# Fitting a minibinder to the surface of YajD

The surface this binder covers is a patch of loops, bordered by helix and strand residues, on the putative HNH nuclease YajD from Lentilactobacillus. It mixes aromatic, aliphatic and charged side chains.

Target sequence: MIMHECSHVGCTELIPFNVRYCEKHKKQKAHEVIQSHKRNDKFWGFYQSQQWRKTRNAYMDGHPWCEECLRNGRHKLATSVDHIKPLKLCDENEQLSFDNLQSLCPSCHNYKTRQEQKSYINK

Starting binder, a helical design of 78 residues: QLRELVERFADKFGSRHADDKEVRRLVEQLRRANRRGRKKRAKALVFRLARVLIRNGNVSPEEVQEAVTEVMEAFERQ

The predicted pose of the binder on its target:
């Protein structure tokens, strides 16, 4: 039987190759997913919605360059669309408004996400 | 000149990623728009194809960025 380590960071439990997590971490992962959905339920559905996907695609078709890079005189391909005002702070009219969207390249998206986590989580 | 650059862009990624249905569909749409002289649509399709190539992990973001930059400079000269 071919065995490998559990995929959880730092775990050394040997399990069959076709299994991703040991029993302990399988239970832990399922619990984390349930808690995540409970915390973010009203926004998780929004980002999965067809309405958001259509809006995001329409915005990116008109804004293909990372807007942060453009402000710095550079053309870099955007790959994501972020809310300027975070979704949890938006009213109904702001959630899909182009005025509240910006297109970002991977680097700028990652930087903004890290800065927002520092700001909002540490309130 | 623009048409030739767009066709080379489509050929470069179309032949290398022919097993990806979404890439195949976008490449065909891009070639059609290009042949018909639909510049605005062709431009949009170049960007959409580029995003799919990066998202699917088919091509490094750097390689896609280089190819897109070359084609987009030609679009801007129009």
């Amino acid at each position: 039987m071919i065995m490998h380590e559990c995929s959880h960071v730092g775990c050394t439990e040997l399990i069959p190759f076709n299994v991703r997590y040991c029993e302990k971490h399988k239970k832990q992962k399922a619990h984390e997913v349930i808690q995540s959905h409970k915390r973010n339920d009203k926004f998780w559905g929004f980002y999965q919605s067809q309405q958001w996907r259509k809006t995001r695609n329409a915005y990116m078709d008109g804004h293909p360059w990372c807007e942060e890079c453009l402000r710095n005189g550079r053309h870099k391909l955007a790959t994501s669309v972020d809310h300027i005002k975070p979704l949890k702070l938006c009213d109904e009219n702001e959630q899909l408004s182009f005025d509240n969207l910006q297109s970002l390249c991977p680097s700028c998206h990652n930087y903004k996400t890290r800065q927002e986590q520092k700001s909002y989580i540490n309130k | 000149q623009l048409r030739e650059l767009v066709e080379r862009f489509a050929d470069k990624f179309g032949s290398r990623h022919a097993d990806d249905k979404e890439v195949r569909r976008l490449v065909e749409q891009l070639r059609r728009a290009n042949r018909r002289g639909r510049k605005k649509r062709a431009k949009a399709l170049v960007f959409r194809l580029a995003r799919v190539l990066i998202r699917n992990g088919n091509v490094s973001p750097e390689e896609v960025q280089e190819a897109v930059t070359e084609v987009m400079e030609a679009f801007e000269r129009q």

Each effect described reflects how a structure prediction model scores the interface, so structures and outcomes alike are computed, not measured. Every variant is made from the best design so far, called the parent, and compared with it.

## The binder's third helix

What happens with three swaps at once: F to M at position 47 and R to E at position 48 in helix 3, plus E to R at position 76 in helix 4?

The variant scores below the parent, which is the starting design. It loses an aromatic ring and reverses two charges, but neither design has a reliable placement on the target, so contacts cannot explain the drop.

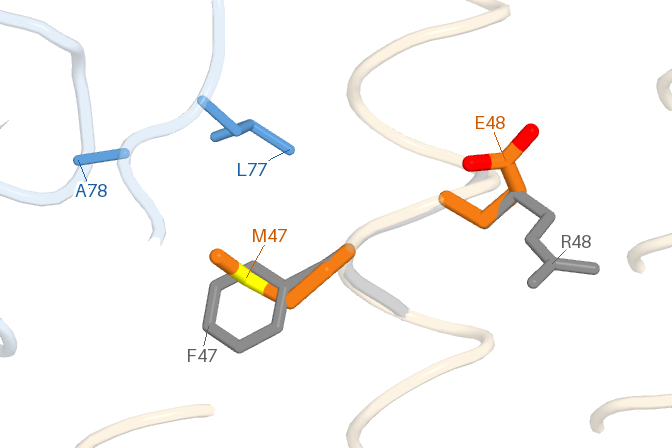
F to M at position 47 and R to E at position 48 near target L77 and A78, with the old binder laid onto the new pose, old side chains gray, new ones orange and target residues blue. Each close-up shows one of several predicted models, with close polar atoms joined by dashes; some don't hold up in repeat predictions, and the text doesn't count them.

How does F to Y at position 47 fare alone?

It scores below the parent. Y keeps the ring and adds a hydroxyl, which may be unwelcome here, though the pose is too uncertain to show why.

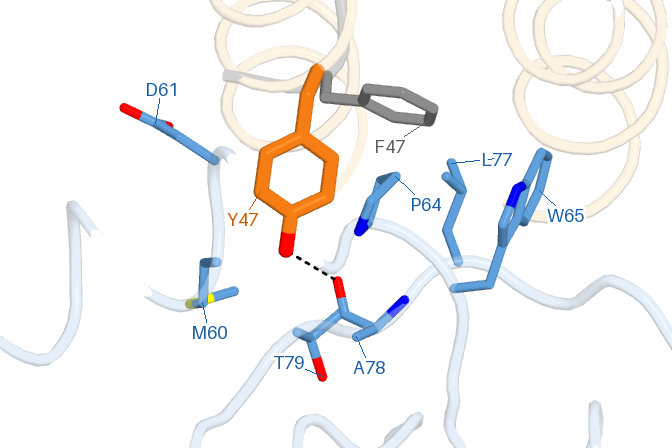
F to Y at position 47, with target residues including P64, W65 and L77.

What about F to W at position 47?

This too comes in below the parent, again without a dependable pose. Both larger aromatics do worse than F, which suggests that having a ring is not enough.

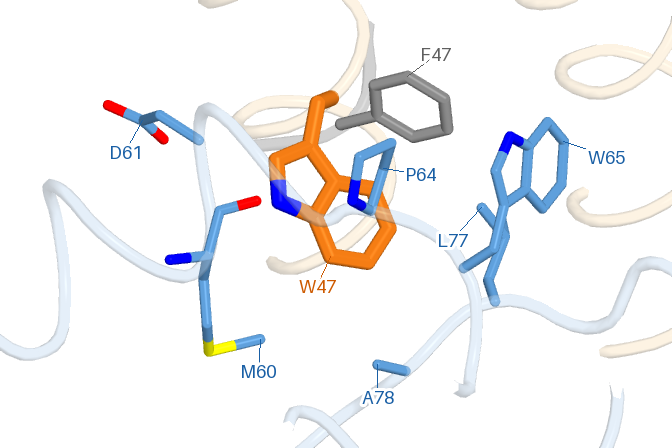
F to W at position 47, with target residues including M60, P64 and W65.

What does R to V at position 48 do?

The score falls below the parent's. A long, positive side chain becomes a short, branched one less suited to a helix. Either difference could matter, and there are no trustworthy contacts to decide between them.

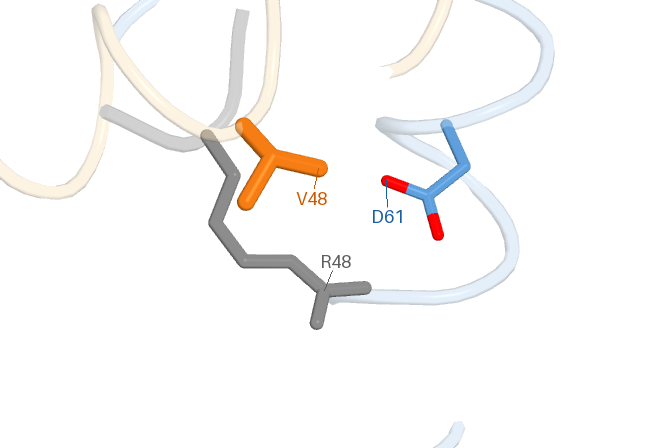
R to V at position 48, beside target D61.

One turn along the helix, how does R to L at position 51 compare?

The parent scores above it. L suits helices well, so the lost charge or reach is a plausible cause, but the binder's placement remains unresolved.

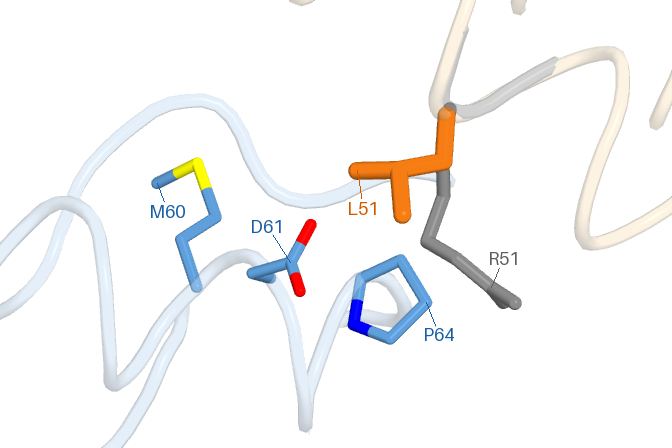
R to L at position 51 near target M60, D61 and P64, with the old binder overlaid on the new pose.

## The fourth helix and its neighbors

What follows from V to R at position 64, early in helix 4?

The variant scores below the parent. A small hydrophobic residue becomes large and charged, and with no settled pose the reason for the drop stays open.

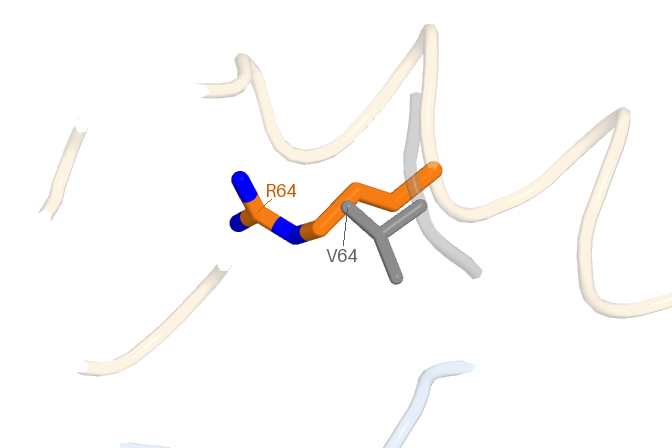
V to R at position 64, with the old binder laid onto the new pose and no target residue near enough to draw.

How do I to M at position 54, Q to D at position 65 and E to Q at position 76 fare together?

They score below the parent, so the starting design stays. The first swap is in helix 3 and the others are in helix 4, and no reliable contacts separate their effects.

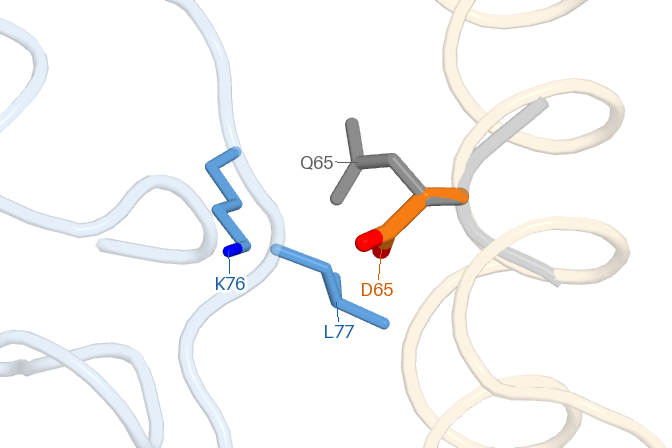
Q to D at position 65 near target K76 and L77, with the old binder overlaid on the new pose.

What about Q to N at position 65 alone?

This variant scores above the parent and replaces it. The binder now has a credible pose, in which its N65 hydrogen bonds to the backbone of target H75 and L77 and rests against L77.

N keeps the amide of Q on a chain one carbon shorter, which probably sets it at a better distance from the target loop. Unlike the similarly sized D, it can donate hydrogen bonds as well as accept them, although D appears only alongside other swaps.

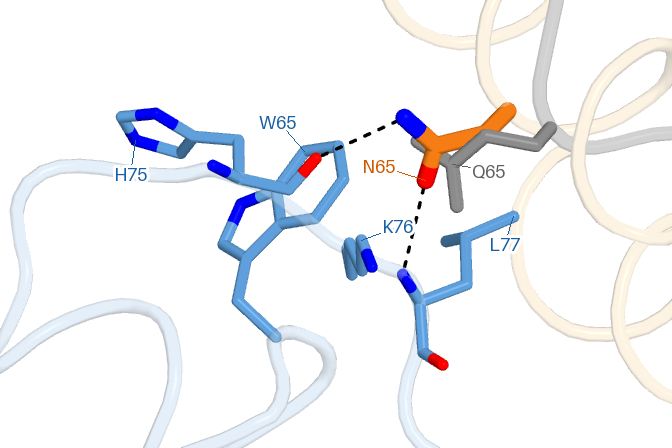
Q to N at position 65, with target W65, H75, K76 and L77.

With N65 in the binder, what does T to L at position 69 do?

It scores above the parent and is carried forward. Binder T69 only grazes target W65, whereas L69 lies against both W65 and H75. The longer hydrophobic side chain seems to reach ring surfaces that T leaves uncovered, and it may also steady helix 4.

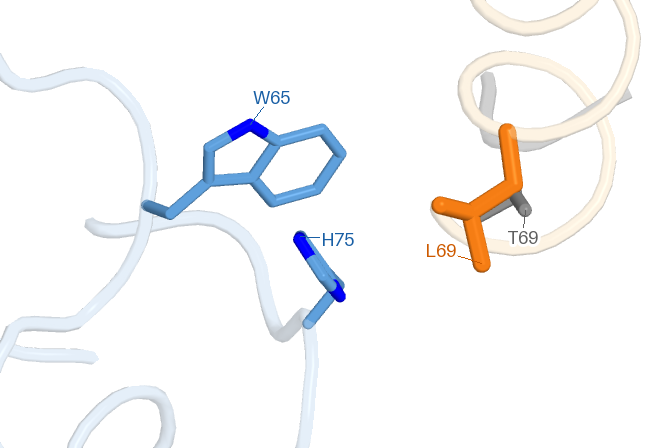
T to L at position 69, with target W65 and H75.

What comes of combining A to L at position 44 and A to G at position 50, in helix 3, with M to E at position 72, in helix 4?

The result scores far above the parent, and all three swaps are kept. Binder L44 presses against target D61, where A44 has no lasting contact. Position 50 only brushes target L77, as either A or G. Binder M72 hardly meets target W65, but E72 both packs against it and hydrogen bonds to it, presumably through the ring's NH.

Elsewhere, binder N65 gains packing with target K76 and loses its bond to the H75 backbone, while binder F47 stops packing against target L77. The new contacts at 44 and 72 are plausible contributors, but no single swap can take the credit.

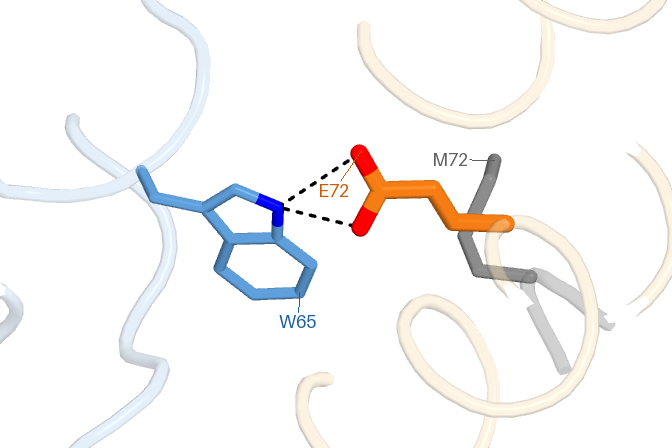
M to E at position 72, with target W65.

## Helix ends, loops and the first two helices

What does R to K at position 55, late in helix 3, change?

The variant scores about level with the parent, which stays. Binder K55 packs against target T79, which R55 only skims. The charge is preserved, and the closer contact apparently adds little.

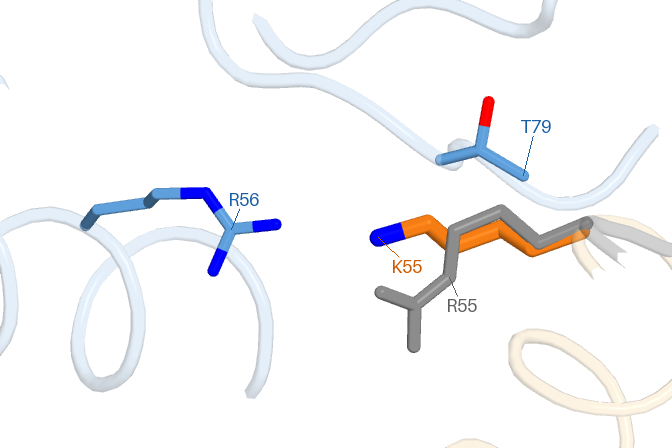
R to K at position 55, with target R56 and T79.

How does G to A at position 14, in helix 1, compare?

The score is essentially unchanged, and the swap is not kept. A generally favors a helix more than G does, but neither makes steady contact with the target here.

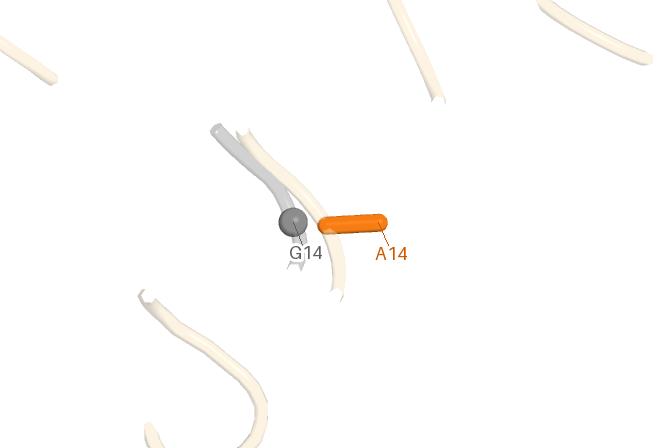
G to A at position 14, with no target residue close enough to draw.

What about L to V at position 49 in helix 3, S to P at position 60 in the following loop, and P to E at position 61 in helix 4?

Together they roughly match the parent and are set aside. Binder positions 49 and 60 have no persistent target contact before or after. Binder E61 gains only glancing contact with target K76, C105 and P106, seemingly too little to matter.

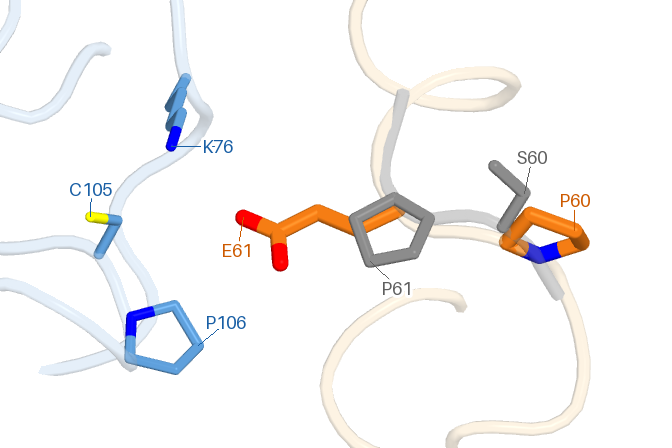
P to E at position 61 and S to P at position 60, with target K76, C105 and P106.

What happens with R to H at position 16, D to N at position 20 and R to Q at position 24?

The variant scores on a par with the parent, which is retained. These residues sit in helix 1, a loop and helix 2, and none engages the target in either form. That probably explains why their charges can go.

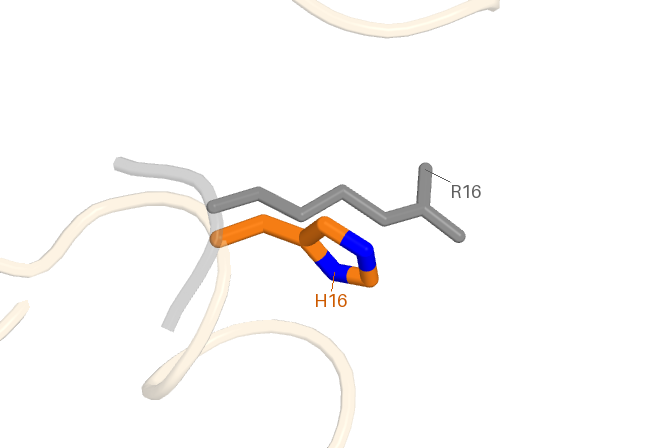
R to H at position 16, with no target residue within drawing range.

## Along the fourth helix and across the bundle

What does E to L at position 72 do?

It scores below the parent. Binder L72 still packs against target W65 but cannot hydrogen bond to it. Binder V68 also loses its packing with that ring, while binder F47 regains target L77. This single swap suggests that E offers something hydrophobic contact cannot replace, most likely the hydrogen bond.

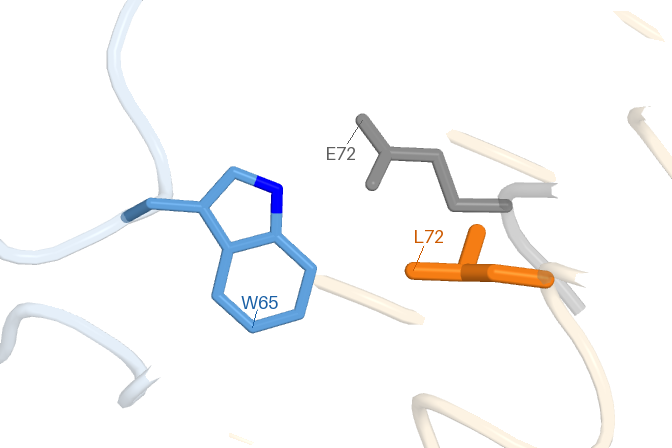
E to L at position 72, with target W65.

How does S to R at position 15, in helix 1, fare?

Variant and parent score about the same, so S stays. Neither side chain holds a contact with the target, and the added charge appears to find no partner there.

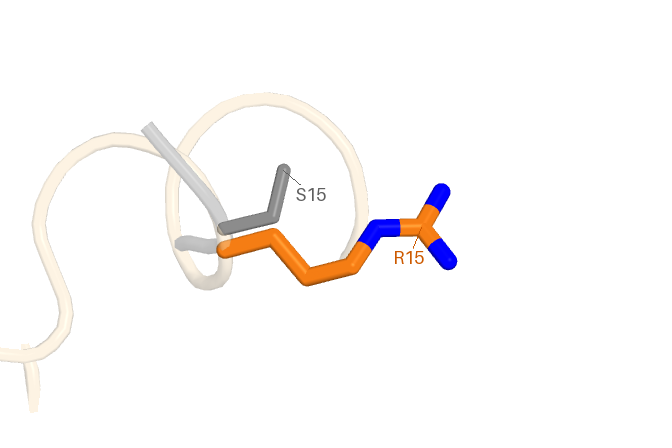
S to R at position 15, with no target residue near enough to show.

What comes of L to V at position 49, N to K at position 58 in a loop, and V to A at position 68 in helix 4?

The score is about even with the parent's, and the swaps are not carried forward. Positions 49 and 58 make no steady target contact. Binder V68 packs against target W65 and L77, which A68 scarcely reaches. Binder F47 picks up packing with L77, perhaps offsetting that loss.

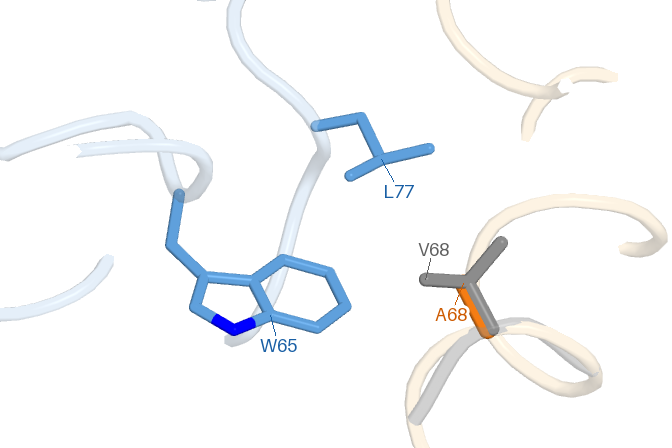
V to A at position 68, with target W65 and L77.

How do R to S at position 48, R to P at position 55 and L to K at position 69 fare together?

They score far below the parent. Binder R48 forms a salt bridge with target D61 that S48 cannot make, and binder R51 loses its bridge to D61 too. Binder P55 gives up a faint contact with target T79 and may distort helix 3. Binder K69 keeps target W65 but loses H75. The broken charge pairs are a likely cost, though the three swaps cannot be separated.

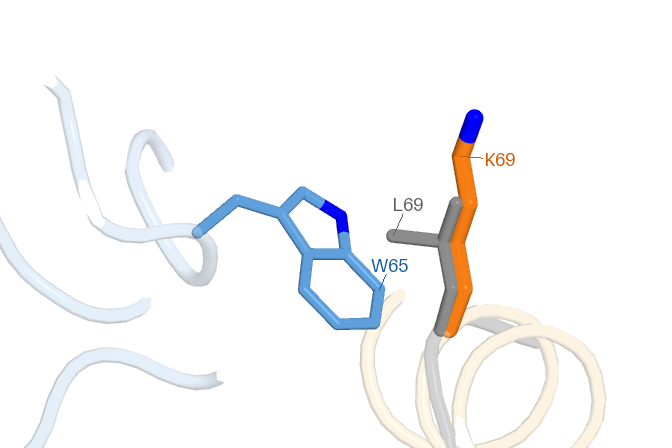
L to K at position 69 beside target W65, with the old binder laid onto the new pose.

What about R to K at position 48, I to L at position 54 and L to N at position 69?

This variant scores below the parent. Although still positive, binder K48 does not hold target D61, and the bridge from binder R51 again disappears. The broad, branched tip of R may suit this carboxylate better than the single amine of K.

Binder L54 keeps target L77 but loses T79, binder N69 still meets target W65 and H75, and binder F47 gains target L77. Any of the three swaps could contribute to the drop.

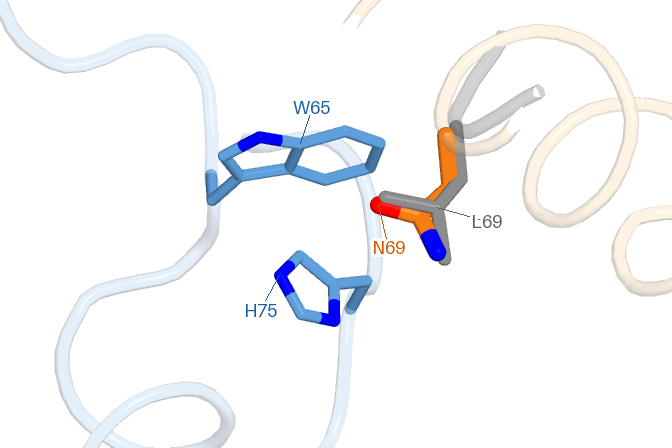
L to N at position 69, with target W65 and H75.

## The whole interface

The best design scores far above the start and has a confidently predicted interface. It carries A to L at position 44, A to G at position 50, Q to N at position 65, T to L at position 69 and M to E at position 72.

Its sequence: QLRELVERFADKFGSRHADDKEVRRLVEQLRRANRRGRKKRAKLLVFRLGRVLIRNGNVSPEEVNEAVLEVEEAFERQ

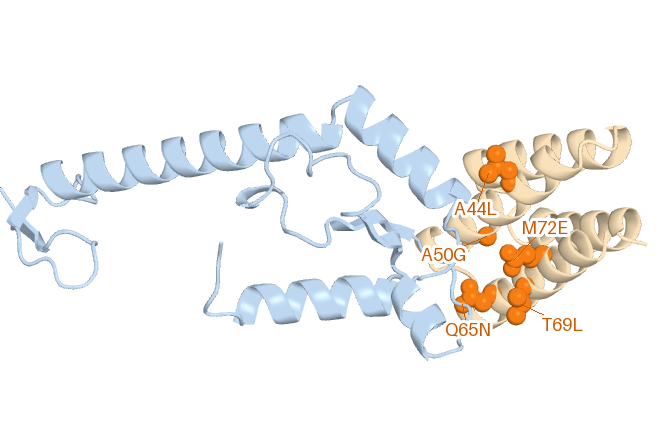
The final complex, with the target pale blue, the binder pale orange and side chains that differ from the start as orange spheres.

On helix 4, the predictions favor a short amide, a hydrophobic side chain and a hydrogen bond acceptor on successive turns. Binder N65 bonds to the backbone of target L77 and packs against K76, binder L69 covers target W65 and H75, and binder E72 bonds to target W65. Each has a single swap supporting it. Binder V68 adds packing with target W65 and L77 but appears more forgiving.

On helix 3, they favor two arginines paired with target D61, flanked by hydrophobic residues. Binder R48 and R51 form the salt bridges, and R51 also lies along target M60, A78 and T79. Binder L44 meets target D61, binder F47 meets target P64 and W65, and binder I54 meets target L77 and T79.

The predictions argue against replacing either arginine, enlarging the ring at 47 or trading E72 for a purely hydrophobic residue. Proline at 55 and polar residues at 69 are also suspect, though they are introduced only in combination with other swaps. The swaps tried in the first two helices and the loops bring no predicted gain.